Side-chain changes in a nanobody modelled against a Streptomyces monooxygenase

The target was an antibiotic biosynthesis monooxygenase from Streptomyces, possibly a single domain of the protein. The site combined a helical surface with neighbouring strand and loop residues. All structures and binding outcomes below are computer predictions, and none was measured.

Target sequence: MTPNQDTTLSAVAFARARRGRAAELGDLLVRLAERSRTEEGCLECRVHRDLADPDLFVCYERWASEEAVARHLAQPHVKQFMDRRMEYLQRDLDVHRLGPAGPATEPEAPGAPARPAPPPARSQT

Starting nanobody: EVQLQESGGGLVQAGGSLRLSCAASGRTSSIYFMGWFRQAPGKEREFVAEINLETGSTYYADSVKGRFTISRDNAKNTVYLQMNSLKPEDTAVYYCAAVVLELGVIRYWGQGTQVTVSS

Residues were numbered sequentially along each chain, without an antibody numbering scheme. The target's helical surface ran from Glu66 to Met86, and the adjoining residues included Arg91 and Asp92 in a loop and Val95 and Arg97 in a strand. All changes were made in the nanobody. Each variant was built from and compared with the reference, the best design up to that point, initially the starting nanobody.

Tyr32→Leu replaced a CDR1 residue that rested against target Lys79 and hydrogen-bonded to target Asp83. For this variant, the predicted binding affinity declined. No reliable pose emerged. Leucine has neither a flat ring nor a hydrogen-bonding group, and either omission may have mattered.

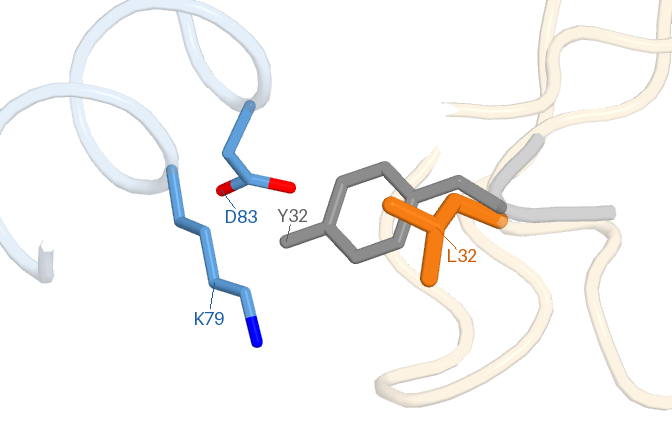
Tyr32→Leu beside target Lys79 and Asp83, with the old side chain in gray, the new one in orange and target residues in blue. These views use one predicted model apiece and draw its polar contacts as dashes; the discussion ignores those that don't recur across predictions.

Glu50→Val altered a CDR2 residue that formed a salt bridge with target Arg85 and lay near the like charge of target Asp92. The variant was predicted to bind far less strongly. Its position on the target was uncertain. Losing the salt bridge presumably outweighed any relief of repulsion.

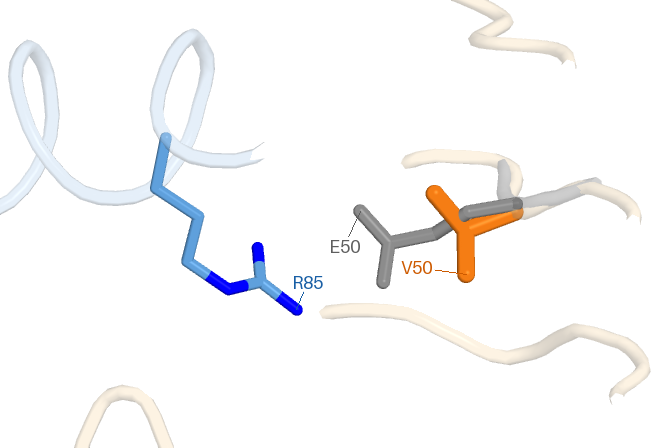
Glu50→Val, laid onto the reference pose, with target Arg85.

Phe33→Pro removed a CDR1 ring that lay against target Met82, Asp83 and Arg85. This change was expected to weaken the complex. The variant could not be placed with confidence. Proline restricts the backbone and cannot donate a hydrogen bond, so it may have distorted the loop while offering Asp83 nothing.

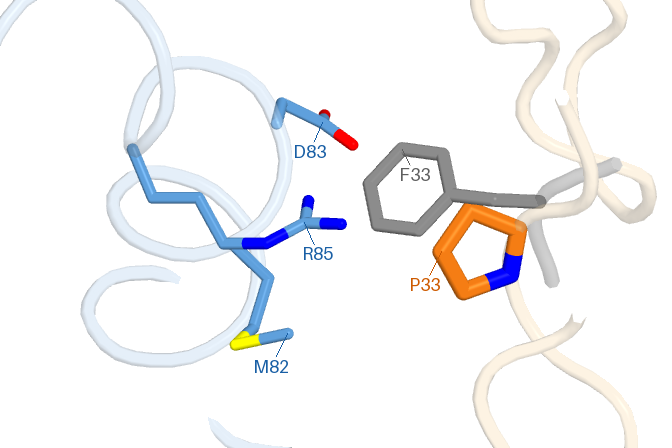
Phe33→Pro with target Met82, Asp83 and Arg85.

Leu103→Thr changed a CDR3 residue that packed against target Glu66 and hydrogen-bonded through its backbone to target Arg97. Here the predicted affinity improved, and the variant became the reference. Threonine kept the Glu66 contact, although the backbone bond disappeared. A small polar side chain may have suited the charged surroundings better than leucine, but no new bond accounted for the gain.

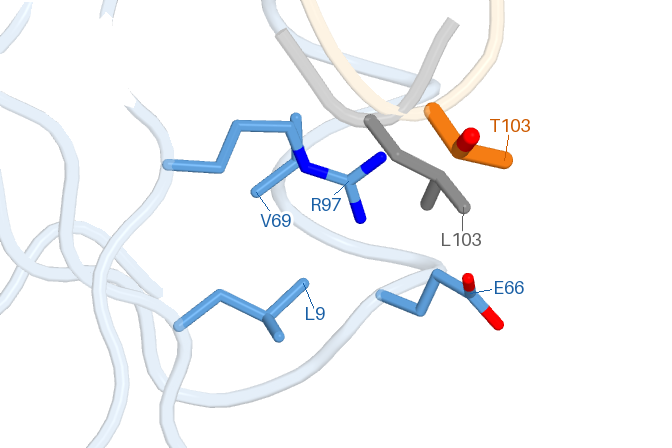
Leu103→Thr with target Leu9, Glu66, Val69 and Arg97.

Glu50→Tyr put an aromatic residue in place of the salt-bridge partner of target Arg85. Modelled binding was much weaker, with no dependable pose. Tyrosine can stack against arginine, but a bulky neutral ring was apparently no substitute for the carboxylate.

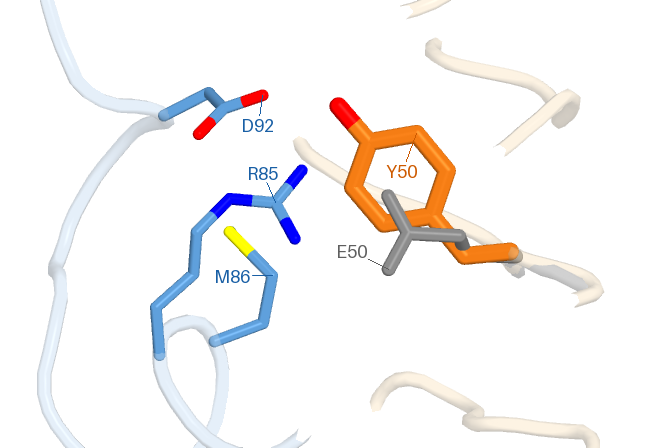
Glu50→Tyr, superimposed on the reference pose, with target Arg85, Met86 and Asp92.

Tyr32→His/Phe33→Asn exchanged both CDR1 aromatics, the first touching target Lys79 and Asp83 and the second target Met82, Asp83 and Arg85. The pair was expected to strengthen the complex, and both changes entered the reference. His32 preserved tyrosine's contacts, while Asn33 traded the ring's packing for a hydrogen bond to Asp83. Nanobody Asn52 now packed against Asp83, and nanobody Tyr59 left target Met86 for Asp83 and Arg84. Glu50 also no longer lay close to target Asp92. The richer hydrogen bonding around Asp83 plausibly helped, although neither change was tested alone.

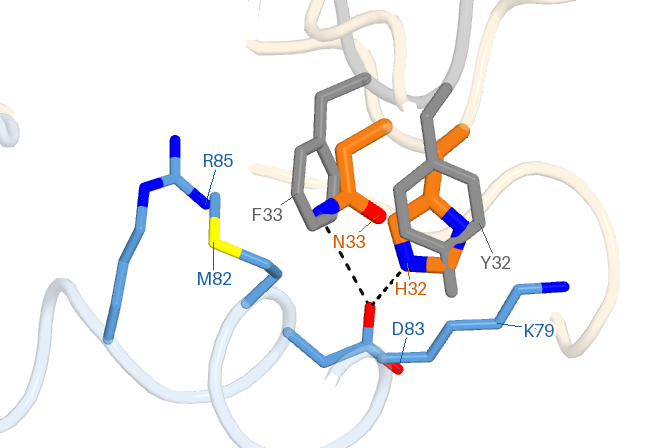
Tyr32→His/Phe33→Asn with target Lys79, Met82, Asp83 and Arg85.

Leu101→Val shortened a CDR3 side chain that packed against target Met82. The predicted affinity fell sharply, and no pose was well supported. Valine is also hydrophobic, but it branches closer to the backbone and may have failed to reach the methionine.

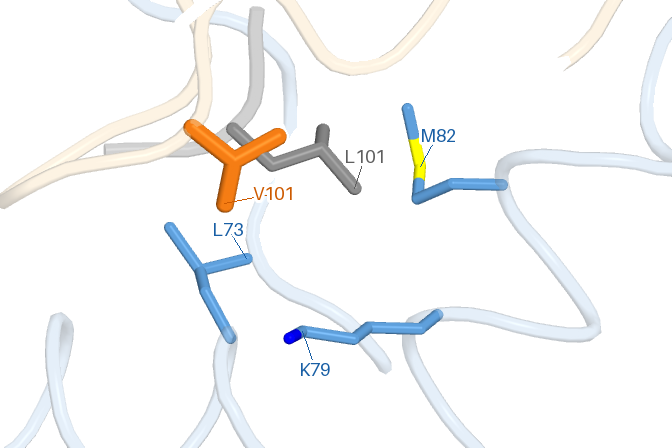
Leu101→Val with target Leu73, Lys79 and Met82.

Glu50→Lys reversed the charge that paired with target Arg85. This variant was computed to bind far less strongly. It had no settled placement, as might follow from turning an attraction to arginine into a repulsion.

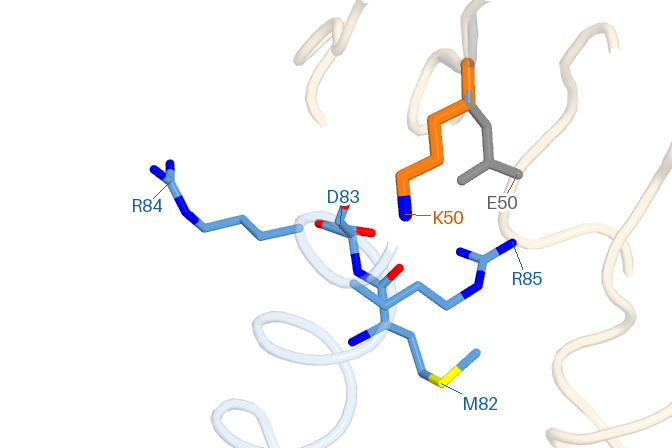
Glu50→Lys, overlaid on the reference pose, with target Met82, Asp83, Arg84 and Arg85.

Glu50→Leu/Asn52→Gln changed two CDR2 residues, the partner of target Arg85 and an amide that touched and hydrogen-bonded to target Asp83. Together they were expected to weaken the complex greatly. The pose was unresolved. Removing the acid could have sufficed, given the earlier results at position 50, so the effect of the longer amide remained unknown.

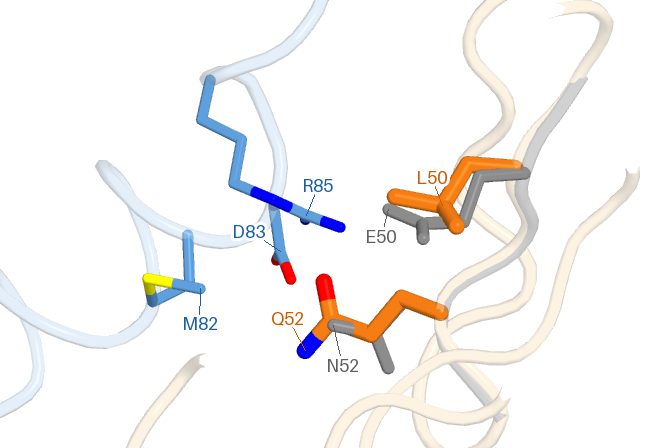
Glu50→Leu/Asn52→Gln, laid onto the reference pose, with target Met82, Asp83 and Arg85.

Glu50→Asp kept the negative charge facing target Arg85 on a side chain one methylene shorter. The modelled affinity declined steeply. Asp50 made no persistent contact with the target, and nanobody Asn33 lost its bond to Asp83. New contacts from His32 to target Met82 and from Tyr59 to target Glu87 did not compensate. The charge apparently needed glutamate's reach.

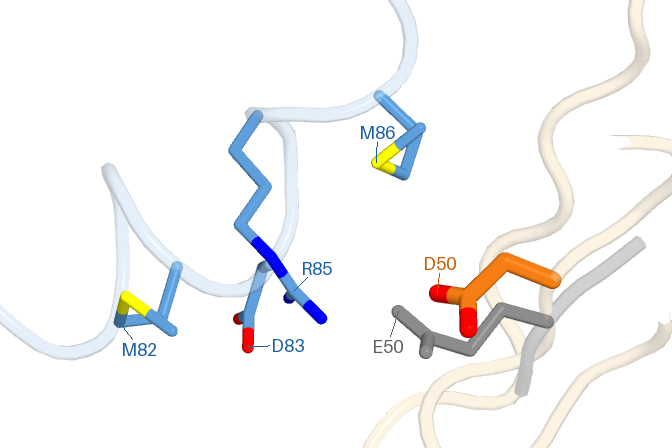
Glu50→Asp with target Met82, Asp83, Arg85 and Met86.

Glu50→Gln kept the length of the residue paired with target Arg85 but removed its charge. The variant was predicted to bind much less strongly. Gln50 still hydrogen-bonded to Arg85, and also to the backbone of target Asp83. Neutral bonds thus seemed unable to replace the salt bridge, and the aspartate and glutamine variants together implied that both length and charge were needed.

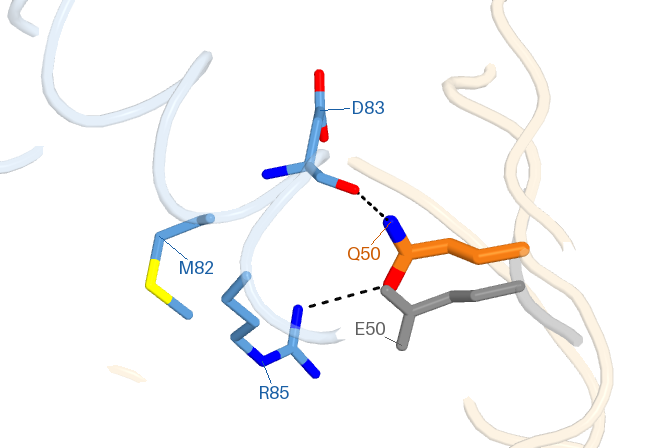
Glu50→Gln with target Met82, Asp83 and Arg85.

Asn52→Phe/Gly104→Ile enlarged both the CDR2 amide bonded to target Asp83 and a CDR3 glycine that only grazed target Val69 and Leu73. The combination was expected to destabilize the complex severely, and it yielded no credible pose. Phenylalanine could not keep the hydrogen bond, and isoleucine may have crowded or stiffened CDR3, but their effects could not be separated.

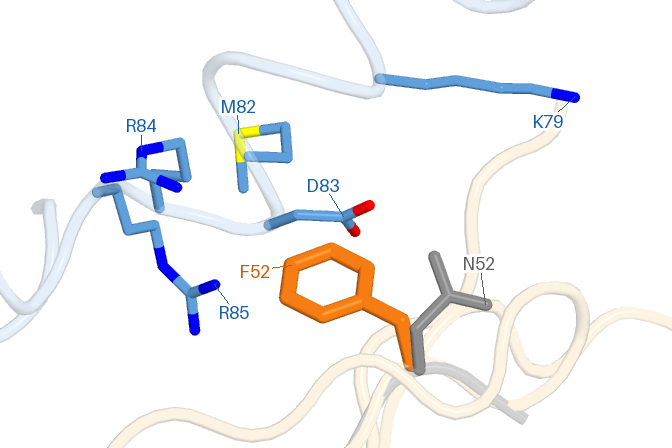
Asn52→Phe, from the double variant laid onto the reference pose, with target Lys79, Met82, Asp83, Arg84 and Arg85.

Leu101→Arg introduced a long cationic side chain at the contact with target Met82. Predicted affinity dropped markedly, and the nanobody's placement was unclear. Arginine was probably a poor match for a nonpolar contact that leucine had fitted compactly.

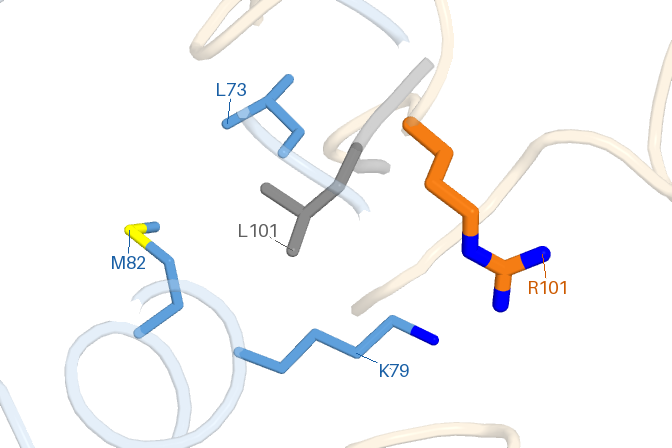
Leu101→Arg with target Leu73, Lys79 and Met82.

Gly104→Pro constrained the CDR3 position that lightly brushed target Val69 and Leu73. The variant was modelled as binding far less strongly. Pro104 packed against target Arg97, and nanobody Tyr59 gained a contact with target Glu87, which did not explain the decline. The loop may have needed a backbone conformation or close approach that glycine permits, a reading also compatible with the isoleucine variant.

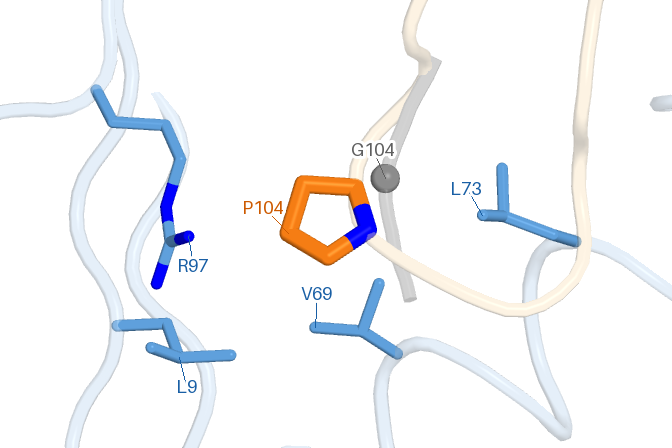
Gly104→Pro with target Leu9, Val69, Leu73 and Arg97.

Tyr59→Glu/Leu101→Glu placed acids at a CDR2 position lying against target Asp83 and Arg84 and at the CDR3 contact with target Met82. These changes were expected to weaken the complex greatly. No trustworthy pose resulted. Glu59 might have repelled Asp83, and Glu101 would have brought charge to a nonpolar contact; either could have been responsible.

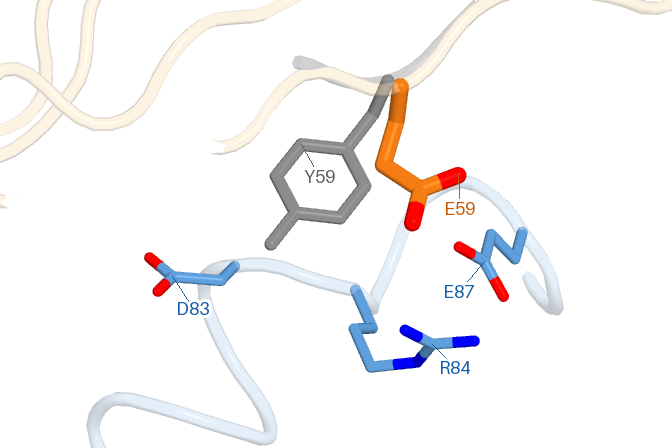
Tyr59→Glu, from the double variant laid onto the reference pose, with target Asp83, Arg84 and Glu87.

Asn52→Arg/Leu101→Ile replaced a hydrogen-bond partner of target Asp83 and the leucine against target Met82. The computed affinity declined sharply, with the binding geometry left in doubt. Arginine could in principle pair with Asp83 but may have been too long, while isoleucine shares valine's early branching. The loss could not be assigned to either change.

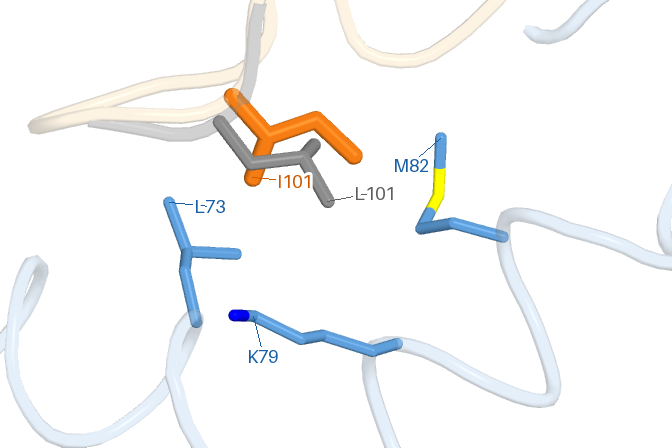
Leu101→Ile, from the double variant, with target Leu73, Lys79 and Met82.

Arg107→Thr changed a CDR3 residue that packed against and formed a salt bridge with target Asp92, while lying near the like charge of target Arg85. The variant was predicted to bind more strongly and became the reference. Thr107 made only faint contact with Asp92. Removing a positive charge near Arg85, the partner of Glu50, may have been worth more than the lost salt bridge.

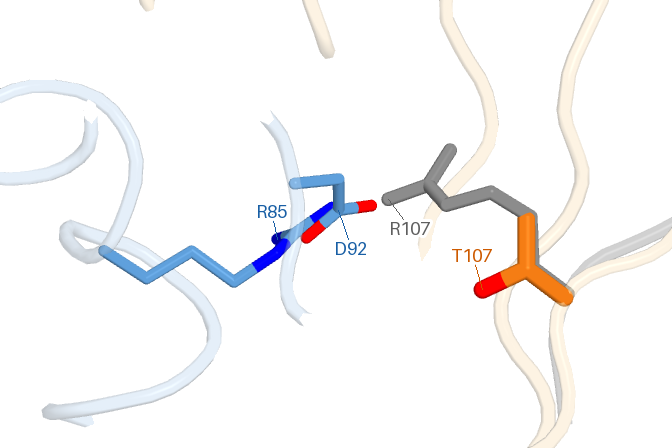
Arg107→Thr with target Arg85 and Asp92.

The best design overall carried Tyr32→His/Phe33→Asn/Leu103→Thr/Arg107→Thr. It was predicted to bind far more strongly than the starting nanobody, although its modelled interface was only moderately certain.

Final nanobody: EVQLQESGGGLVQAGGSLRLSCAASGRTSSIHNMGWFRQAPGKEREFVAEINLETGSTYYADSVKGRFTISRDNAKNTVYLQMNSLKPEDTAVYYCAAVVLETGVITYWGQGTQVTVSS

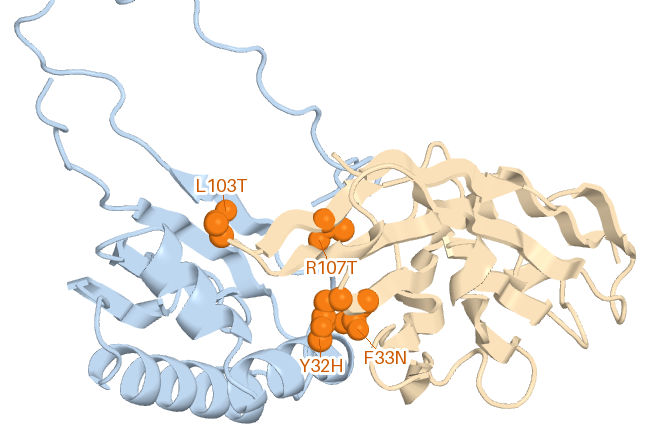
The final complex, with the target in pale blue, the nanobody in pale orange and the side chains that differ from the start as orange spheres.

Taken together, the predictions favored a binder centred on target Met82, Asp83 and Arg85. Arg85 called for glutamate at nanobody position 50, where shorter, neutral and positive replacements all fared far worse. Asp83 was best served by hydrogen-bond donors, His32, Asn33 and Asn52, with Tyr59 packed alongside. Met82 favored leucine at position 101, and the predictions preferred glycine at 104 and small, neutral threonines at 103 and 107.

Contacts that were never varied completed the modelled interface. In the framework, Glu44 paired with target Arg91, Phe37 and Phe47 lay against target Met86, and Phe37 also touched target Asp92. In CDR3, Val105 and Ile106 met target Val95 and Arg97, respectively. The predictions argued against leucine at position 32, proline at 33 or 104, a shorter or charged side chain at 101, and positive charge near Arg85, even when that charge supplied a salt bridge elsewhere.